Target, a bacterial phosphoribosyltransferase domain-containing protein: MSDLYVTWSEYHKKIERLAVKIYQANWEFNQIVCIAKGGLRVGDILCRIYGKPLAILAASSYGGSQNRVRGEITFSHHLTMTTETLGNRVLLVDDLVDSGVSLRESMNWLEERYGNELEEIRTAVLWYKAHSLITPDYYMDYLPDNPWIHQPFEPYEQISPTELAASYLVKEA

Starting binder, a nanobody of 115 residues: QLQLVESGGGLVQAGGSMRLSCAASRNVNYLGMGWHRQAPGKQRELVAKIVDKDTDYADSVKGRFTISRDNTKNTVYLQMNSLKVEDTAVYYCAALESEGEPLYWGQGTQVTVSS

Predicted starting complex, target first:
């Protein structure tokens, strides 16, 4: 199987198309919750398009691997939101559903803390891999071969501030 | 809020079979589902649970009871075979977080096994 490479242009266009797909489903929601960090850009763009409040759930997986590793996912202690309540119909967003553990655990976290007010959670992602434990409600690409995805921010995970500064000195000289 | 409604309980002869159903009021496919029971004078105990595709059973019911789930109907089932008098209890449906802890409970359905 070959890796999937995604440019910033393709990334942003995919979010726009996801917004259209959700709109066409005629399902009303009152708040978007994004899973940081992967879902931050998706959530930011969607909340601006829809004019809906954005809440942030920070999540970090043990080990940091793209492959599912059975272990603890660390969540923020609180949901970061500007509204007094979460509301009853929530759109939960991330960029990718790989193993499905992060998305499922995020929904469990929301049920545990906000289940008294929830009527429905629906999920939206850009990429959905076939080996996932769960199926998102909305997605742009279903990936039956489970490819490695090189997202446009990947280079920033591989460069230090020193290296980046050095690269700008060479370009300007 | 999630509501869980059990059905299928009643009176059955020892050695018989019975199927319990539990309908959820909304889609909670991301939660586990389970059955607990409470006999008179005893503590409520786990009977069976299903989390994702993994099933787990109390030793006292292994080989006799089967839990299954139909996500299209938001329903979980407990097939109970080779019933014994000691299986007499109120059976409660539960929706579970992924580590198996109950988040929501049904009202319960009585199962009575007569000799």

The site runs along a helical stretch of the target, from R104 to E117, and takes in L118 to I121 and the loop residues L133 and I134. It is rich in glutamate, including E105, E111, E112 and E119. All structures and outcomes here are computed, and none has been confirmed by experiment. Each candidate is made from the incumbent, the best design so far, and compared with it.

## Candidate 1: position 104

With Y to F at position 104, predicted recognition of the target is far poorer than in the incumbent. Binder Y104, in CDR3, hydrogen-bonds to target E111. Phenylalanine keeps the ring but lacks the hydroxyl, and the candidate has no reliable docked position. The hydroxyl's bond to the carboxylate therefore appears important.

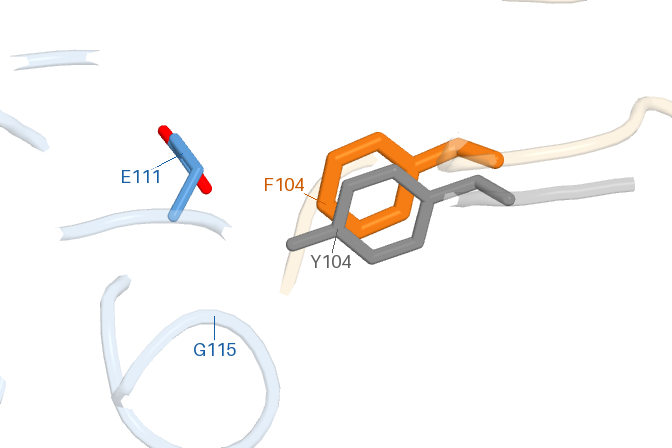
Y to F at position 104, with the old side chain gray, the new one orange, and target E111 and G115 blue. In every panel, a dashed line is a polar contact in that particular model; a bond that most other predictions lack is treated as absent in the text.

## Candidate 2: position 26

R to N at position 26 seems to hurt predicted binding badly. In CDR1, binder R26 forms a salt bridge with target E111 and lies against target E119. With asparagine, no dependable complex emerges, probably because a short, neutral side chain supplies neither the reach nor the charge that suits these glutamates.

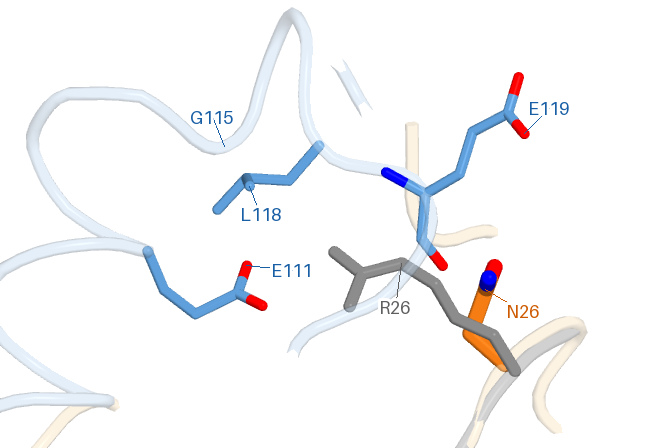
R to N at position 26, overlaid on the incumbent's pose, with target E111, G115, L118 and E119.

## Candidate 3: position 96

L to Y at position 96: a much worse binder, by prediction. Binder L96, in CDR3, only grazes target N108, yet the tyrosine version cannot be placed with confidence. So slight a contact does not explain the loss. The leucine may instead support the shape of its own loop.

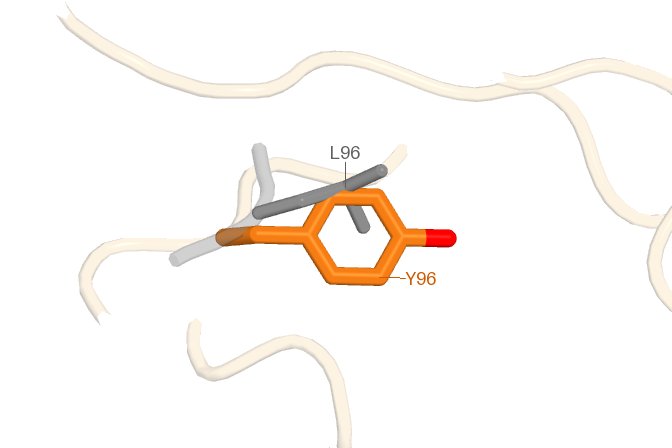
L to Y at position 96, overlaid on the incumbent's pose, with no target residue near enough to draw.

## Candidate 4: position 52

The candidate with D to K at position 52 looks like a far worse predicted binder than the incumbent. Binder D52, in CDR2, makes a salt bridge with target R104, the basic residue at one end of the site. Lysine leaves the docking uncertain. Reversing the charge removes that pairing and probably adds repulsion.

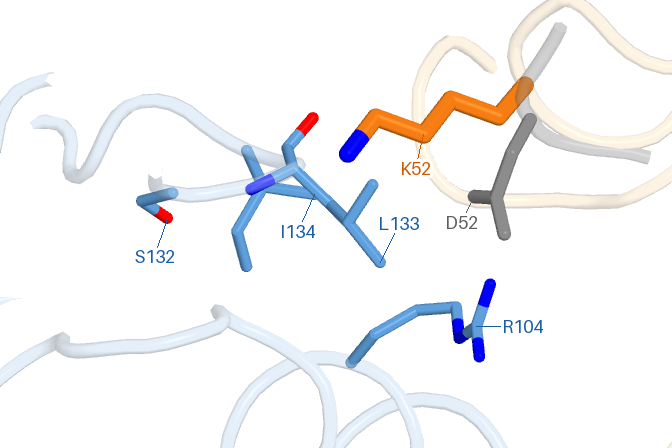
D to K at position 52, overlaid on the incumbent's pose, with target R104, S132, L133 and I134.

## Candidate 5: position 103

Basically, L to A at position 103 pushes predicted binding sharply downward. Binder L103, in CDR3, rests against target E112, and the alanine version finds no convincing fit. Glutamate has a nonpolar stem beneath its charged tip, which leucine can plausibly cover and a lone methyl group cannot.

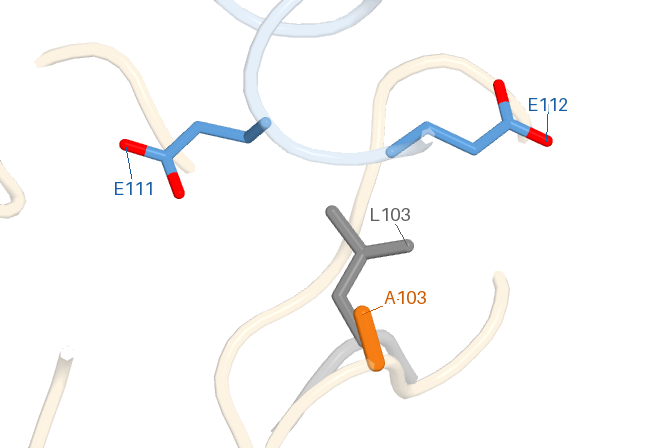
L to A at position 103, overlaid on the incumbent's pose, with target E111 and E112.

## Candidate 6: position 99

With E to S at position 99, predicted recognition of the target improves over the incumbent. Neither residue keeps a steady contact with the target from this CDR3 position. Elsewhere, binder Q1 gains packing against target N116, and binder Y30 against target I121. The benefit seems indirect, perhaps from carrying less negative charge toward an acidic surface or from a small adjustment of the loop. This candidate becomes the incumbent, and S99 carries forward.

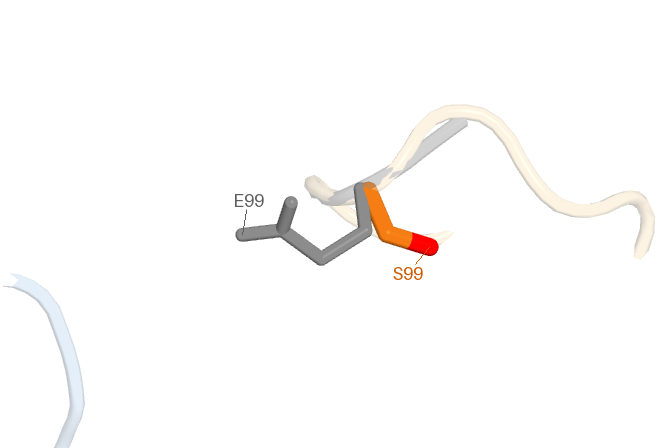
E to S at position 99, with no target residue near enough to draw.

## Candidate 7: position 98

S to N at position 98 seems to do great harm to predicted binding. In the incumbent's CDR3, S98 sits against target R104, hydrogen-bonds to target E105 and bonds through its backbone to target N108. Asparagine yields no trustworthy placement. It can also form hydrogen bonds, so the likely difficulty is its different size and geometry.

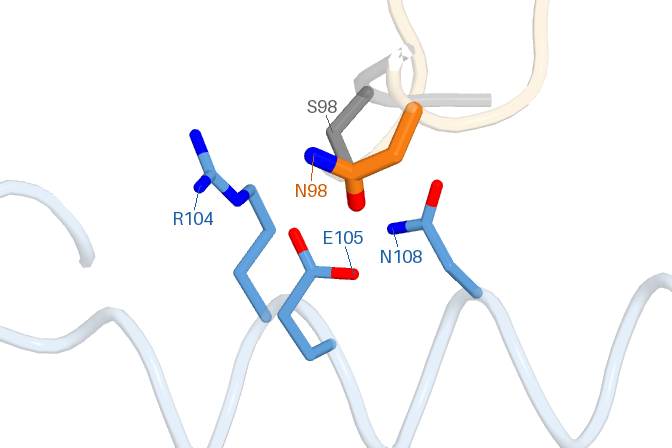
S to N at position 98, overlaid on the incumbent's pose, with target R104, E105 and N108.

## Candidate 8: position 96

L to T at position 96: a much worse predicted binder. As with tyrosine, the complex becomes uncertain, and the glancing contact of binder L96 with target N108 offers little explanation. Both a larger aromatic residue and a smaller polar one fare badly, suggesting that leucine's particular shape helps organize CDR3.

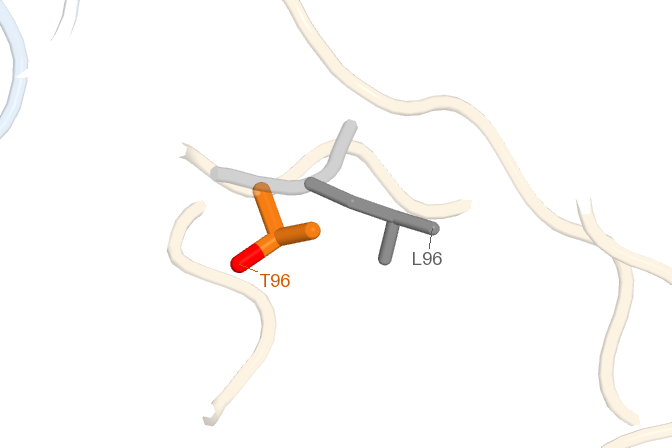
L to T at position 96, overlaid on the incumbent's pose, with no target residue near enough to draw.

## Candidate 9: position 103

The candidate with N in place of L at position 103 looks far weaker than the incumbent in predicted binding. Binder L103 leans on target E112, whereas the asparagine version has no settled position on the target. Asparagine is nearer to leucine in size than alanine is, so nonpolar character seems to matter along with bulk.

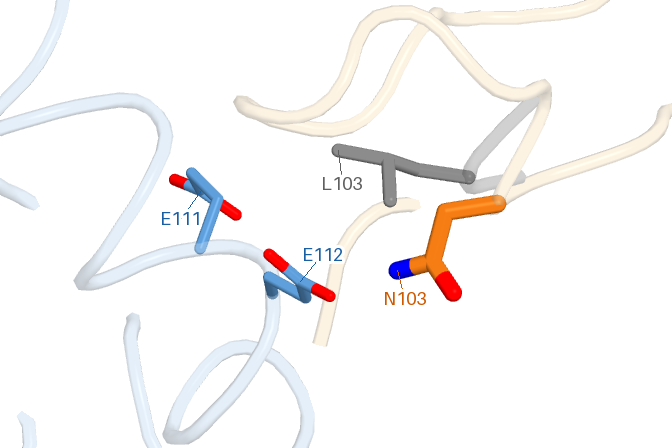
L to N at position 103, overlaid on the incumbent's pose, with target E111 and E112.

## Candidate 10: position 31

L to Q at position 31 pushes modelled binding steeply downward. Binder L31, in CDR1, nestles against target N108 and E111, about one helical turn apart. Glutamine gives no reliable docking. Although both partners are polar, a compact hydrophobic side chain apparently fits against them better than a flexible amide does.

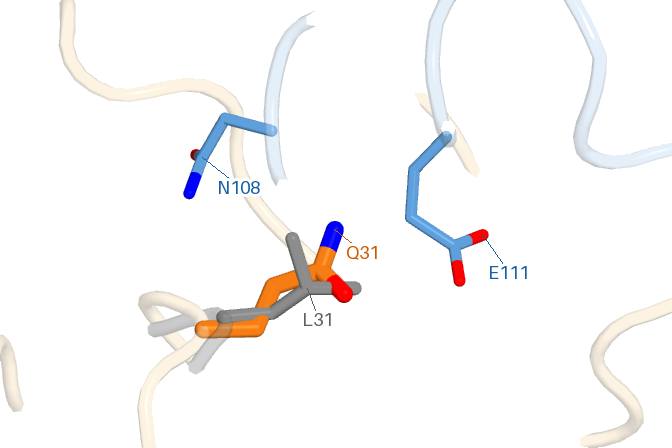
L to Q at position 31, overlaid on the incumbent's pose, with target N108 and E111.

## Candidate 11: position 98

With S to E at position 98, predicted recognition is far poorer than in the incumbent. The contacts of binder S98 with target R104, E105 and N108 give way to an arrangement too doubtful to interpret. Glutamate could in principle pair with the arginine, but it is probably too long here and would bring negative charge toward target E105.

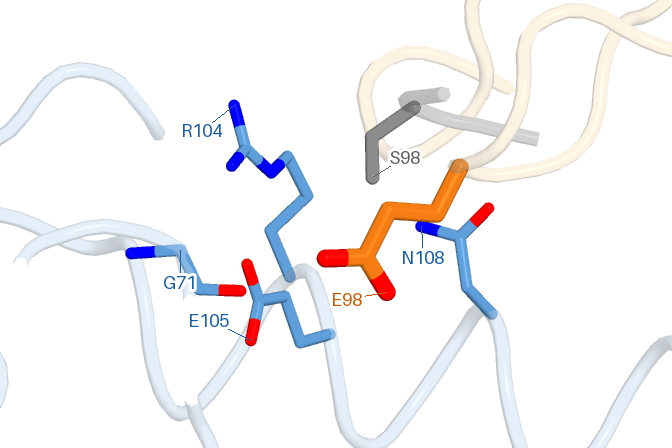
S to E at position 98, with target G71, R104, E105 and N108.

## Candidate 12: position 98

S to G at position 98 seems to hurt computed binding severely. Glycine has no hydroxyl to offer target E105, and this candidate also lacks a credible pose. Crowding thus cannot explain every loss at this position. Serine probably contributes through its hydrogen bond, and glycine may also loosen the backbone that meets target N108.

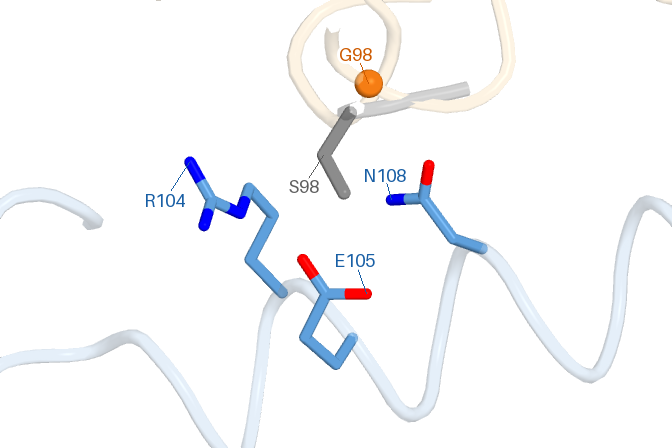
S to G at position 98, overlaid on the incumbent's pose, with target R104, E105 and N108.

## Candidate 13: position 97

E to N at position 97: a much better binder, by prediction. Binder E97, in CDR3, holds its negative charge close to target E112, while N97 hydrogen-bonds to that same residue. Exchanging repulsion for a hydrogen bond is the likely source of the gain. Binder Y104 also picks up packing against target E111, although binder R26 loses a hydrogen bond to the backbone of target L118 and binder Y30 loses contact with target I121. The candidate becomes the incumbent, carrying N97 and S99.

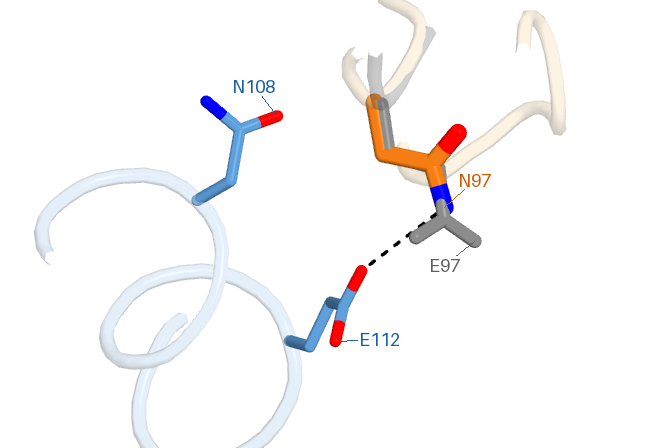
E to N at position 97, with target N108 and E112.

## Candidate 14: position 98

The candidate with S to D at position 98 looks like a far worse predicted binder than the incumbent. Binder D98 keeps the backbone bond to target N108 and forms a salt bridge with target R104, while binder L31 gains contact with target N108. However, serine's hydrogen bond to target E105 is replaced by two negative charges close together. That cost apparently outweighs the new salt bridge.

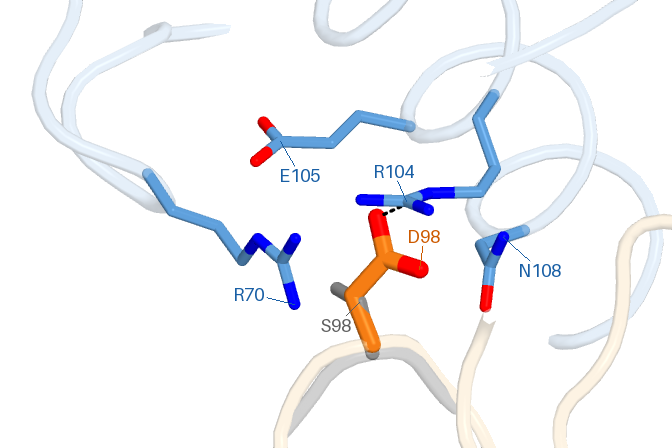
S to D at position 98, with target R70, R104, E105 and N108.

## Candidate 15: position 103

Basically, L to K at position 103 drives expected binding far downward. Lysine might seem a natural partner for target E112, which binder L103 lies against, but no well-defined complex results. Together with alanine and asparagine, this suggests that the position needs leucine's branched nonpolar surface and that an opposite charge is no substitute.

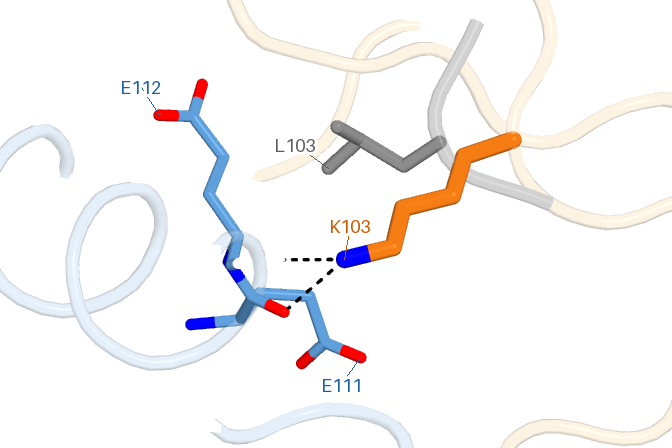
L to K at position 103, with target E111 and E112.

## Candidate 16: position 52

With D to L at position 52, modelled recognition is much poorer than in the incumbent. Binder L52 makes packing contacts with target R104 and L133, but the salt bridge is gone, and binder S98 no longer rests on target R104. Since both leucine and lysine lose heavily, the attraction between aspartate and arginine is probably what counts.

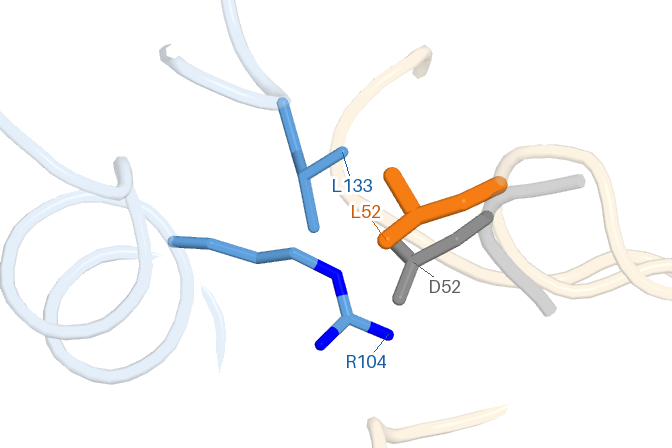
D to L at position 52, with target R104 and L133.

## Candidate 17: position 28

V to I at position 28 seems not to matter for predicted binding. Binder V28, in CDR1, only brushes target E111, and I28 has no lasting target contact. The backbone hydrogen bond between binder Q1 and target L118 also disappears, at no evident cost. The position appears peripheral enough to accept an extra carbon. The incumbent stays, with V28.

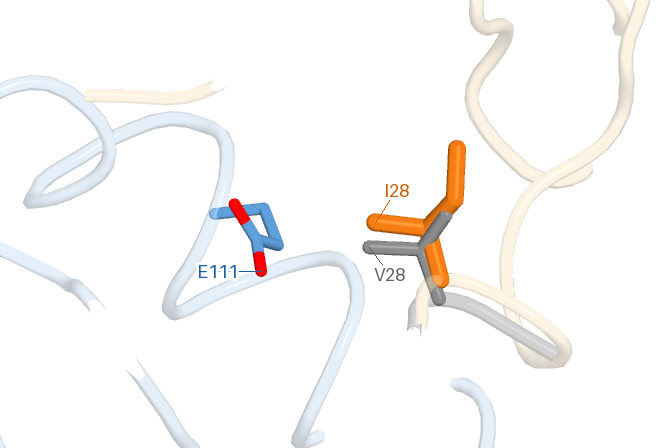
V to I at position 28, with target E111.

## The best design

The best design is candidate 13, which combines E to N at position 97 with E to S at position 99. Its predicted binding is far better than that of the start, and its interface is modelled with confidence.

Final sequence: QLQLVESGGGLVQAGGSMRLSCAASRNVNYLGMGWHRQAPGKQRELVAKIVDKDTDYADSVKGRFTISRDNTKNTVYLQMNSLKVEDTAVYYCAALNSSGEPLYWGQGTQVTVSS

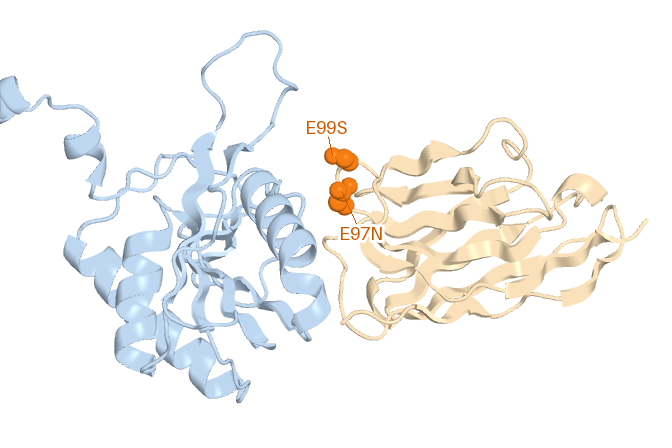
The whole final complex, with the target pale blue, the binder pale orange and the changed binder side chains, N97 and S99, as orange spheres.

## What this target wants

The predictions favor a binder that surrounds target E111 with complementary groups: the positive charge of R26, the hydroxyl of Y104 and the nonpolar side chain of L31. Binder Y30 also bonds to that glutamate and contacts target M107 and N108, though no candidate tests its importance. At target E112, they favor a neutral hydrogen-bonding asparagine at binder position 97 and leucine packing from position 103. Toward the other end of the helix, they favor an acidic binder D52 opposite target R104 and the small hydroxyl side chain of binder S98 beside target E105.

Away from the main contacts, the predictions prefer leucine at binder position 96 and serine over glutamate at 99, while 28 accepts valine or isoleucine. They argue against acidic residues at binder positions 97 to 99, against shrinking L103, and against making either packing leucine polar. Although the site is acidic, charge alone is an incomplete guide: a possible salt bridge is not favored when it displaces nonpolar packing or sets like charges side by side.